How does a small helical protein get a grip on a surface crowded with charges? The target here, a bacterial type III secretion system chaperone, presents a site of strands, loops and helix where acidic and basic side chains lie close together. Any polar group buried there gives up water and needs a suitable partner in return. The structures and effects on binding that follow are computed, so treat them as plausible estimates, not measurements.

The target sequence is: MTVEALERALTAAGFSGVEQVDGVVYARLTAADGEFTARPLGQGCELALCRSVRAADWQMAEWALHHPDAPLDLWQGETRLRLVVMPDGAALARWAALAEAFVLASTRWRKGQRDRGEGW

The starting binder, 90 residues long, is: SAAMTEEEISFLLFFAREGRDLLEERRRAGEYAFGFPPSFYDELEAALIRRPGAEDAPNAERYRRELETRDPDFLRATVLRLVRKLEAAQ

The predicted pose of the binder on its target:
Amino acid sequence: MTVEALERALTAAGFSGVEQVDGVVYARLTAADGEFTARPLGQGCELALCRSVRAADWQMAEWALHHPDAPLDLWQGETRLRLVVMPDGAALARWAALAEAFVLASTRWRKGQRDRGEGW
Amino acid sequence: SAAMTEEEISFLLFFAREGRDLLEERRRAGEYAFGFPPSFYDELEAALIRRPGAEDAPNAERYRRELETRDPDFLRATVLRLVRKLEAAQ
Repeated sequence: MTVEALERALTAAGFSGVEQVDGVVYARLTAADGEFTARPLGQGCELALCRSVRAADWQMAEWALHHPDAPLDLWQGETRLRLVVMPDGAALARWAALAEAFVLASTRWRKGQRDRGEGW
Repeated sequence: SAAMTEEEISFLLFFAREGRDLLEERRRAGEYAFGFPPSFYDELEAALIRRPGAEDAPNAERYRRELETRDPDFLRATVLRLVRKLEAAQ
């Protein structure tokens, strides 16, 4: 799919701040503080949101249990949520809910690390 | 891709001038906050100071409030996206 079609799909799904920069579509969640990227991938797209927290192995395992199609990975001390979909309205609504849950969970993980003196 | 607006230039210049100290305050208060080396802020200011919208920041109080209260990863993503827009607008 084209980056222009992806931009239109994200706008139609109700995300805010939708714009293309250098072939990548950026968008913002409306129910949480999160900016994510969308990239064309074949006939669909890759959606991604990164958080500056290192999820523990058990946190990643628990996440994968509840979200087997969107497992987390670690990338240079950050935790990344990825989902590859055809960006129809149902898939993008699911992404919004999933990404919000991830922002909230990762915020709790960061707070827990800070309270134990393990984070920043 | 869209050209940078005057508000985007104004915010990014405010960030280049004020962001290091404001984010350091959040770090000292026990929040996790991202940071860049001092040269990043200096180079960013130099790139922006000649652009339209570079003068006074009429929204400076709003920008300060955002830097003081918004999620640090959201702020980092915003700043990096605006830097990419700046680079692409050349």

It meets the target mainly through its fourth helix and the preceding loop. Each step mutates the baseline, the best design so far.

What does D71T/D73A do, just before and within the fourth helix? It brings a large predicted loss. In the baseline, these binder aspartates both pair with the target's Arg51, and Asp73 also engages target Arg110 and Ser52. The variant cannot be placed reliably, plausibly because this basic patch needs an acidic partner.

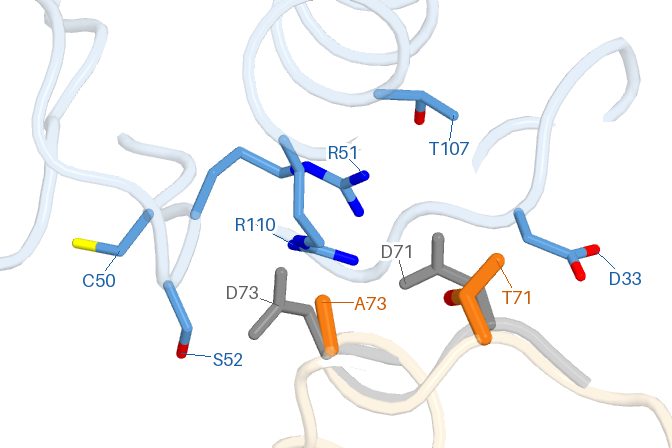
D71T/D73A laid onto the baseline pose near target Asp33, Arg51, Ser52 and Arg110, with old side chains gray, new ones orange and target residues blue. The close-ups each come from a single predicted structure, whose polar contacts are dashed; the description keeps to bonds found in a majority of the models.

How does S39E/A77H fare? It scores far above the baseline and replaces it. Binder position 39, in the second helix, makes no lasting target contact before or after. His77, in the fourth, rests against the target's Glu35 as alanine did. A larger polar ring may fit there better, but neither mutation is tested alone.

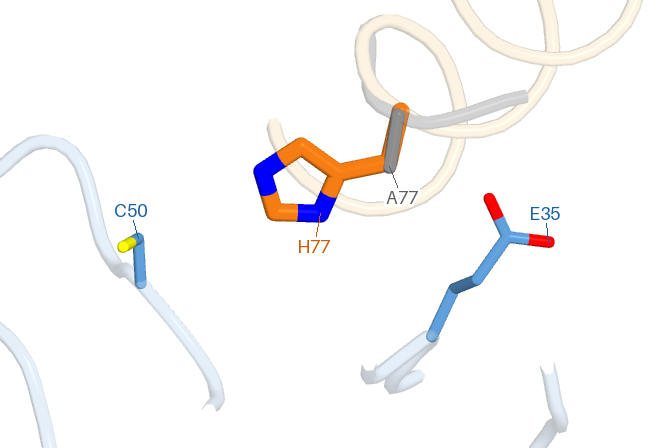
A77H beside target Glu35 and Cys50.

What about E31D/R70N, both in loops? Predicted affinity is much lower. Binder residue 31 only grazes the target's Arg114 either way, while Asn70 gives up the arginine's salt bridge to target Asp33. Nearby contacts go too, including binder Thr78's hydrogen bond to target Arg28, although His77 gains one to target Glu78. The missing charge may unsettle this stretch.

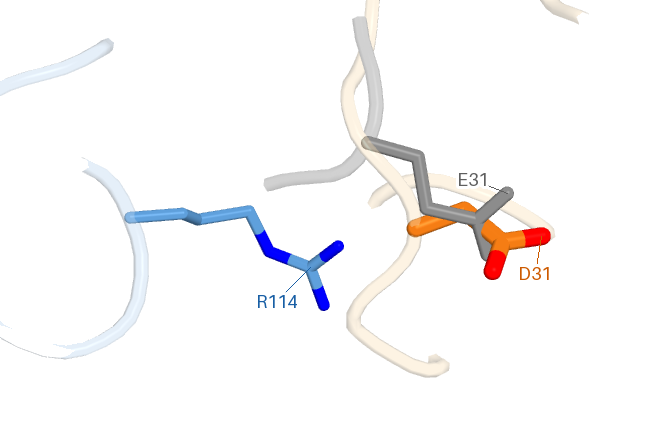
E31D near target Arg114.

What follows from R84E/K85L, late in the fourth helix? The predicted loss is large, and no dependable pose emerges. The binder's Arg84 had hydrogen-bonded to target Tyr26, while its Lys85 lay against target Val21 and paired with Glu19. Leucine cannot replace that pairing, and the new glutamate may be repelled by nearby acids.

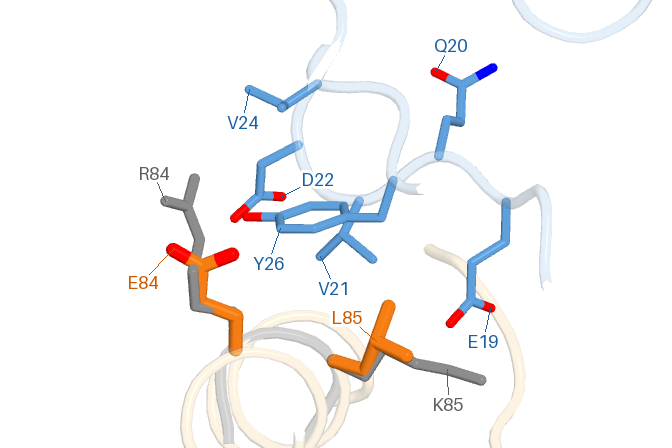
R84E/K85L laid onto the baseline pose near target Glu19, Val21 and Tyr26.

How does R76K/H77F compare? It scores far below the baseline. The binder's Lys76 keeps the salt bridge to target Glu78, and Phe77 extends its packing from target Glu35 to Tyr26 and Phe36. Yet binder Arg70 and Asp71 let go of target Asp33, suggesting that local packing comes at the expense of the loop.

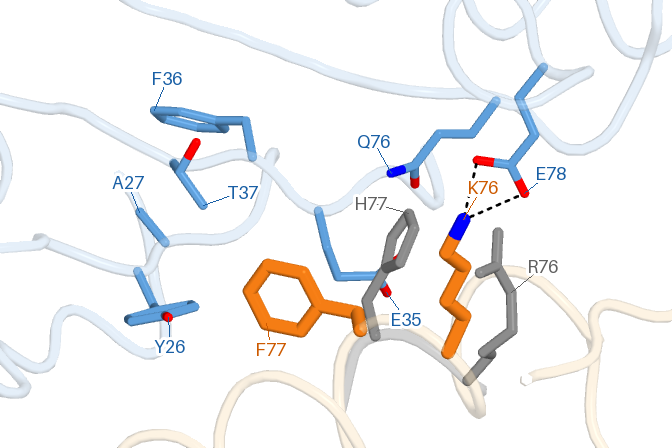
R76K/H77F near target Tyr26, Glu35, Phe36 and Glu78.

What happens with S1L/A33Y, at the binder's N-terminus and in a loop? The pair is predicted to be deleterious. Residue 1 still only skims the target around Gln20, and Tyr33 loses alanine's faint contact with target Trp120. Binder Phe34 gains packing on target Ser52, but Thr78's bond to target Arg28 disappears. Neither larger side chain finds a firm partner.

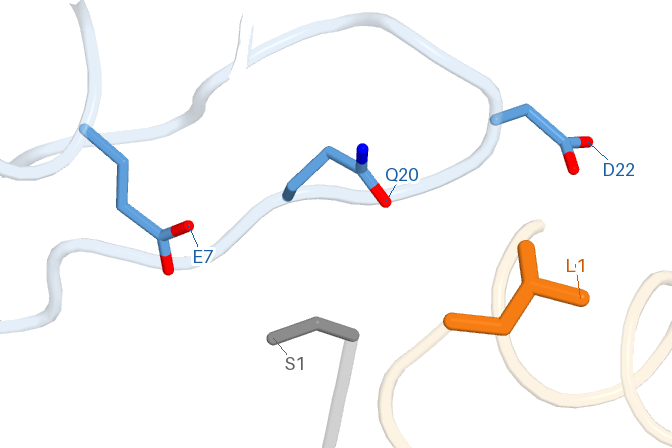
S1L near target Gln20 and Asp22.

What is the effect of R81E/R84F in the fourth helix? Predicted affinity falls sharply, and the binder has no trustworthy placement. Its Arg81 had bridged the target's Glu19 and Glu35 while lying on Tyr26. Glutamate there would face like charges, and phenylalanine cannot supply binder Arg84's hydrogen bond to that tyrosine.

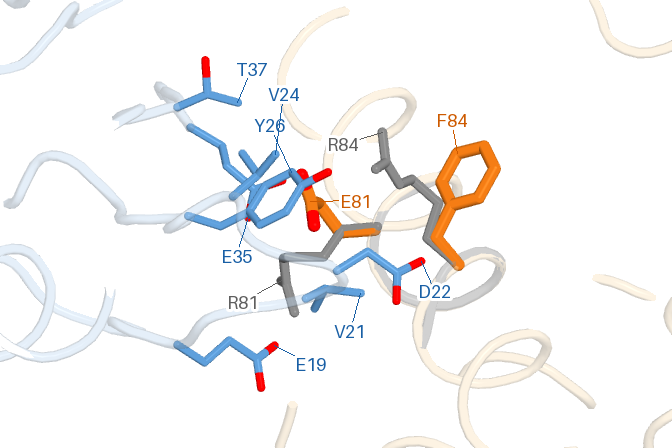
R81E/R84F laid onto the baseline pose near target Glu19, Tyr26 and Glu35.

How does the N-terminal pair S1E/A2D perform? It gives a large predicted loss. The original residues only brush the target's Glu19-to-Val21 strand, and afterward just a faint contact from binder Asp2 to target Gln20 remains. Repulsion from the acidic surroundings is possible, but such marginal contacts do not explain the size of the drop.

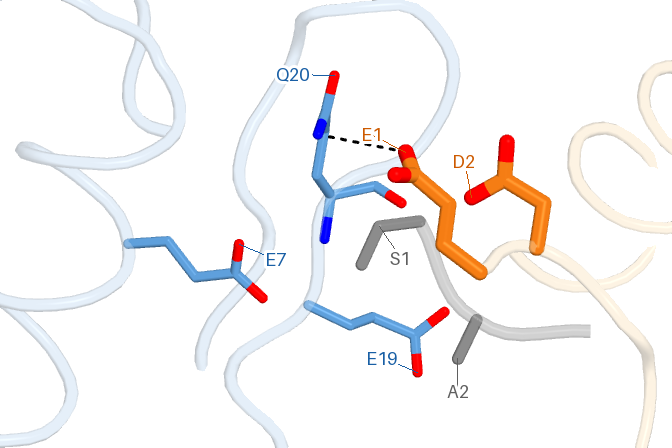
S1E/A2D near target Glu7, Glu19 and Gln20.

Where does D73H/A88M, at opposite ends of the fourth helix, leave the design? It scores far below the baseline, with its docking uncertain. Histidine removes the binder carboxylate that engaged target Arg51, Arg110 and Ser52. That seems the likelier cause, since binder Ala88 had hardly reached target Asp22.

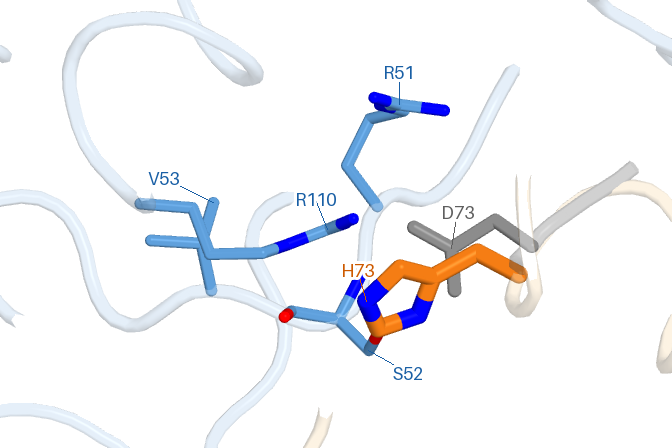
D73H laid onto the baseline pose near target Arg51, Ser52 and Arg110.

What do the aromatics of A33F/H77Y bring? Predicted affinity is far lower. The binder's Phe33 has no stable contact where alanine grazed target Trp120. Tyr77 trades packing on target Glu35 for packing on Cys50 and a hydrogen bond to Glu78, while binder Thr78 releases target Arg28. The new contacts apparently do not compensate.

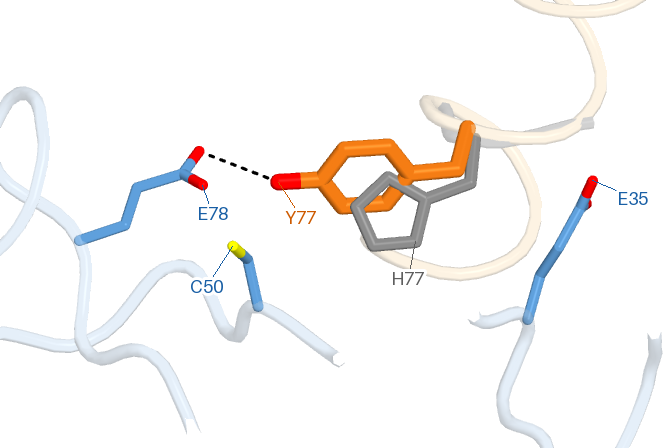
H77Y among target Glu35, Cys50 and Glu78.

What comes of R70K/D71S in the loop before the fourth helix? This pair is predicted to be strongly deleterious. Despite its charge, binder Lys70 fails to keep arginine's salt bridge to target Asp33. Ser71 hydrogen-bonds to that aspartate but forfeits the pairing with target Arg51. Binder Phe74 also slips off target Asp33 and Gly34, suggesting that the loop helps seat the helix.

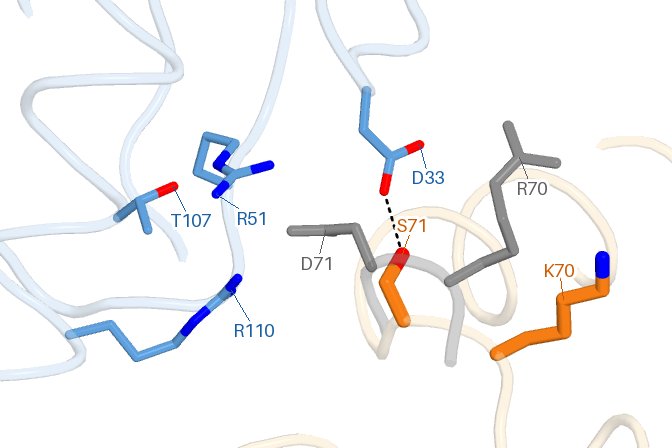
R70K/D71S near target Asp33, Arg51 and Arg110.

How is H77E/R81K received? The result is a large predicted loss. Binder Lys81 preserves arginine's salt bridges to target Glu19 and Glu35, but Glu77 barely reaches Glu35, where histidine had packed. Binder Thr78 also loses its bond to target Arg28. Placing an acid beside an acid may be the trouble, though lysine could contribute.

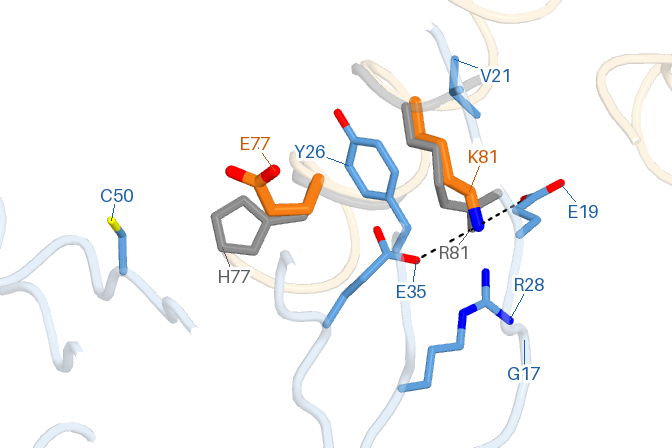
H77E/R81K near target Glu19, Tyr26, Arg28 and Glu35.

What does D71W/F74R make of the loop and helix start? Predicted affinity is much lower, and the pose is unresolved. Tryptophan removes binder Asp71's pairing with target Arg51. The binder's Phe74 had nestled against target Arg28, Asp33 and Gly34, and arginine would put a like charge beside Arg28 in place of a flat, nonpolar ring.

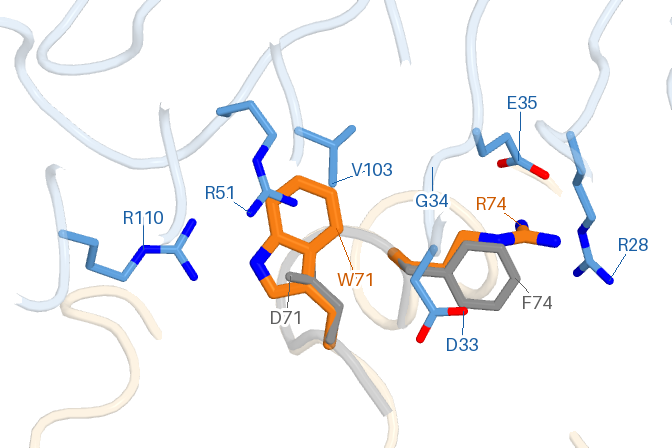
D71W/F74R laid onto the baseline pose near target Arg28, Asp33, Gly34 and Arg51.

And A29L/R76Q, in the first and fourth helices? It scores below the baseline. Binder position 29 has no persistent target contact in either form. Neutral Gln76 loses the salt bridge to target Glu78 and merely brushes Ser52. Binder His77 and Thr78 also lose contacts, so the arginine may help steady its neighbors.

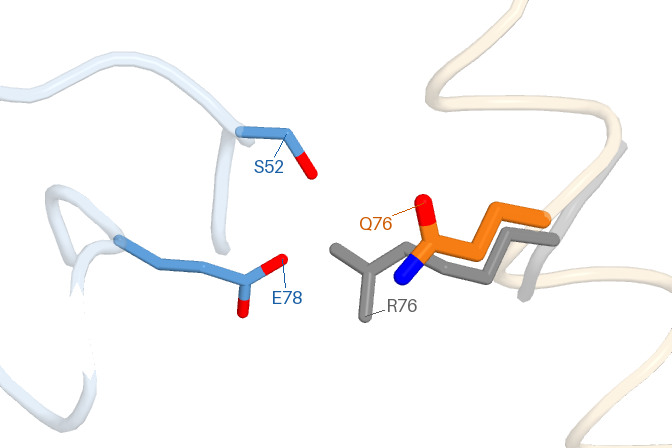
R76Q near target Ser52 and Glu78.

What is the outcome of R70D/H77N? A large loss is predicted, with no reliable complex. Binder position 70 now offers an acid to its former salt-bridge partner, target Asp33, which probably repels it. Asparagine also removes the binder ring that lay against target Glu35.

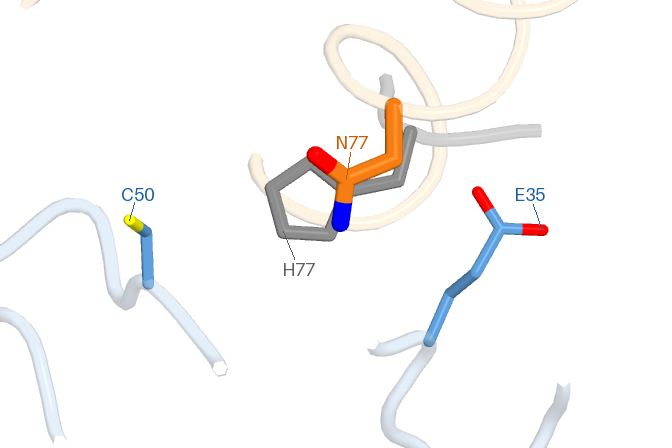
H77N near target Glu35 and Cys50.

How does D73N/F74M turn out, early in the fourth helix? It scores far below the baseline and finds no convincing pose. Asparagine keeps binder Asp73's size but cannot form its salt bridges to target Arg51 and Arg110. Methionine stays nonpolar but lacks the ring that covered target Gly34. Charge, shape or both may matter.

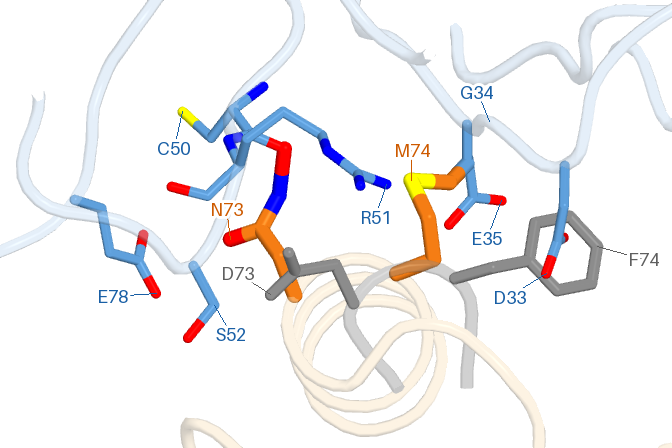
D73N/F74M laid onto the baseline pose near target Asp33, Gly34, Arg51 and Ser52.

What does L80E/A88R do to the same helix? It brings a predicted gain and becomes the baseline. Binder position 80 stays clear of the target, but Arg88 packs against and pairs with target Asp22, which alanine scarcely touched. Binder Thr78 also gains a backbone hydrogen bond to target Glu35. The added salt bridge is a plausible cause, though it is not isolated.

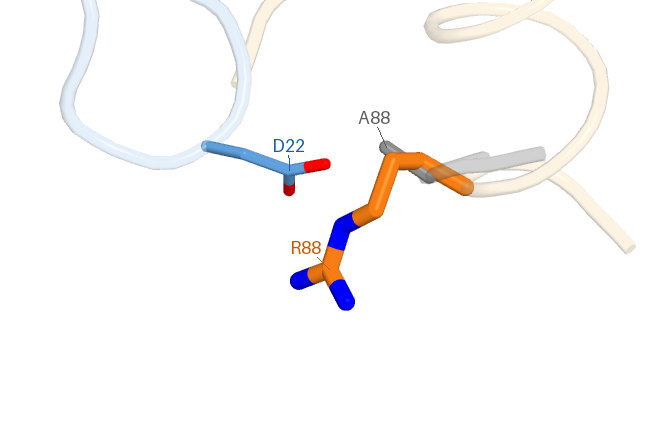
A88R beside target Asp22.

Where does A57Y/R76K land? Predicted affinity is lower. Binder loop position 57 has no regular target contact before or after, and Lys76 retains the salt bridge to target Glu78. The contacts leave this loss unexplained.

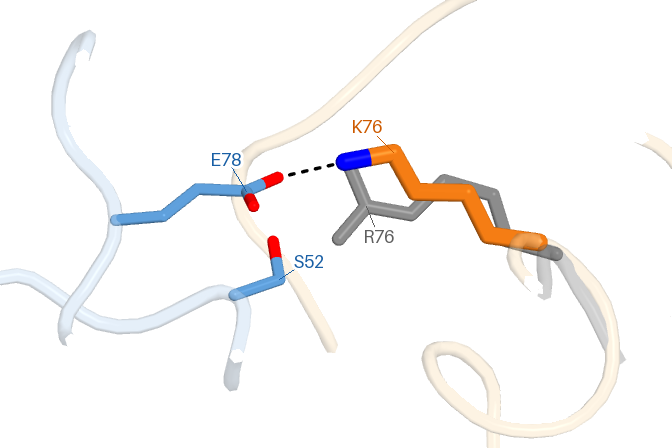
R76K near target Ser52 and Glu78.

What results from R81F/R88Y? These fourth-helix mutations are predicted to be highly deleterious, and the placement becomes unreliable. The binder's Arg81 had paired with target Glu19 and Glu35, and its Arg88 with target Asp22. Aromatic rings offer bulk but no countercharge, which likely leaves these acids poorly satisfied.

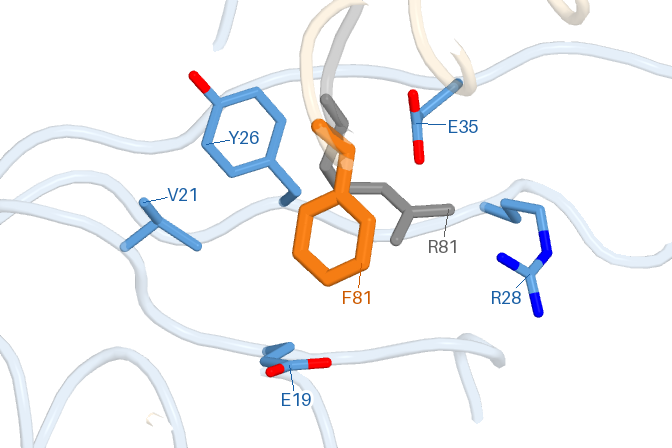
R81F laid onto the baseline pose near target Glu19, Tyr26, Arg28 and Glu35.

The best design carries S39E/A77H/L80E/A88R and scores far above the start, with a confidently modelled interface.

Its sequence is: SAAMTEEEISFLLFFAREGRDLLEERRRAGEYAFGFPPEFYDELEAALIRRPGAEDAPNAERYRRELETRDPDFLRHTVERLVRKLERAQ

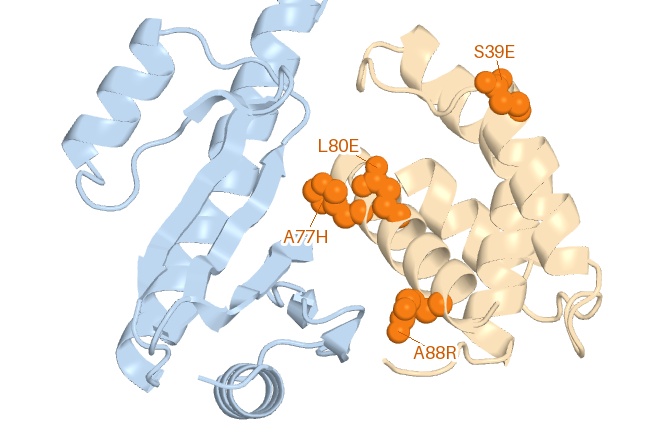
The final complex, target pale blue and binder pale orange, with side chains that differ from the start as orange spheres.

What does this target want? The predictions favor charges matched patch by patch along the binder's fourth helix and preceding loop, though paired mutations leave individual contributions uncertain. Keep aspartates at binder positions 71 and 73 for the target's Arg51 and Arg110, with Asp73 also bonding to Ser52. Face the target's acids with bases: Arg70 for Asp33, Arg76 for Glu78, Arg81 for Glu19 and Glu35, Lys85 for Glu19, and Arg88 for Asp22.

Among these charges, the favored binder has Phe74 over target Gly34, His77 against target Glu35, and hydrogen bonds from Thr78 to target Arg28 and from Arg84 to target Tyr26. Avoid neutralizing or reversing the paired charges, or assuming lysine can stand in for arginine. Variants with an acidic N-terminus, aromatics at binder position 33, or phenylalanine or tyrosine in place of His77 also come with lower predicted affinity.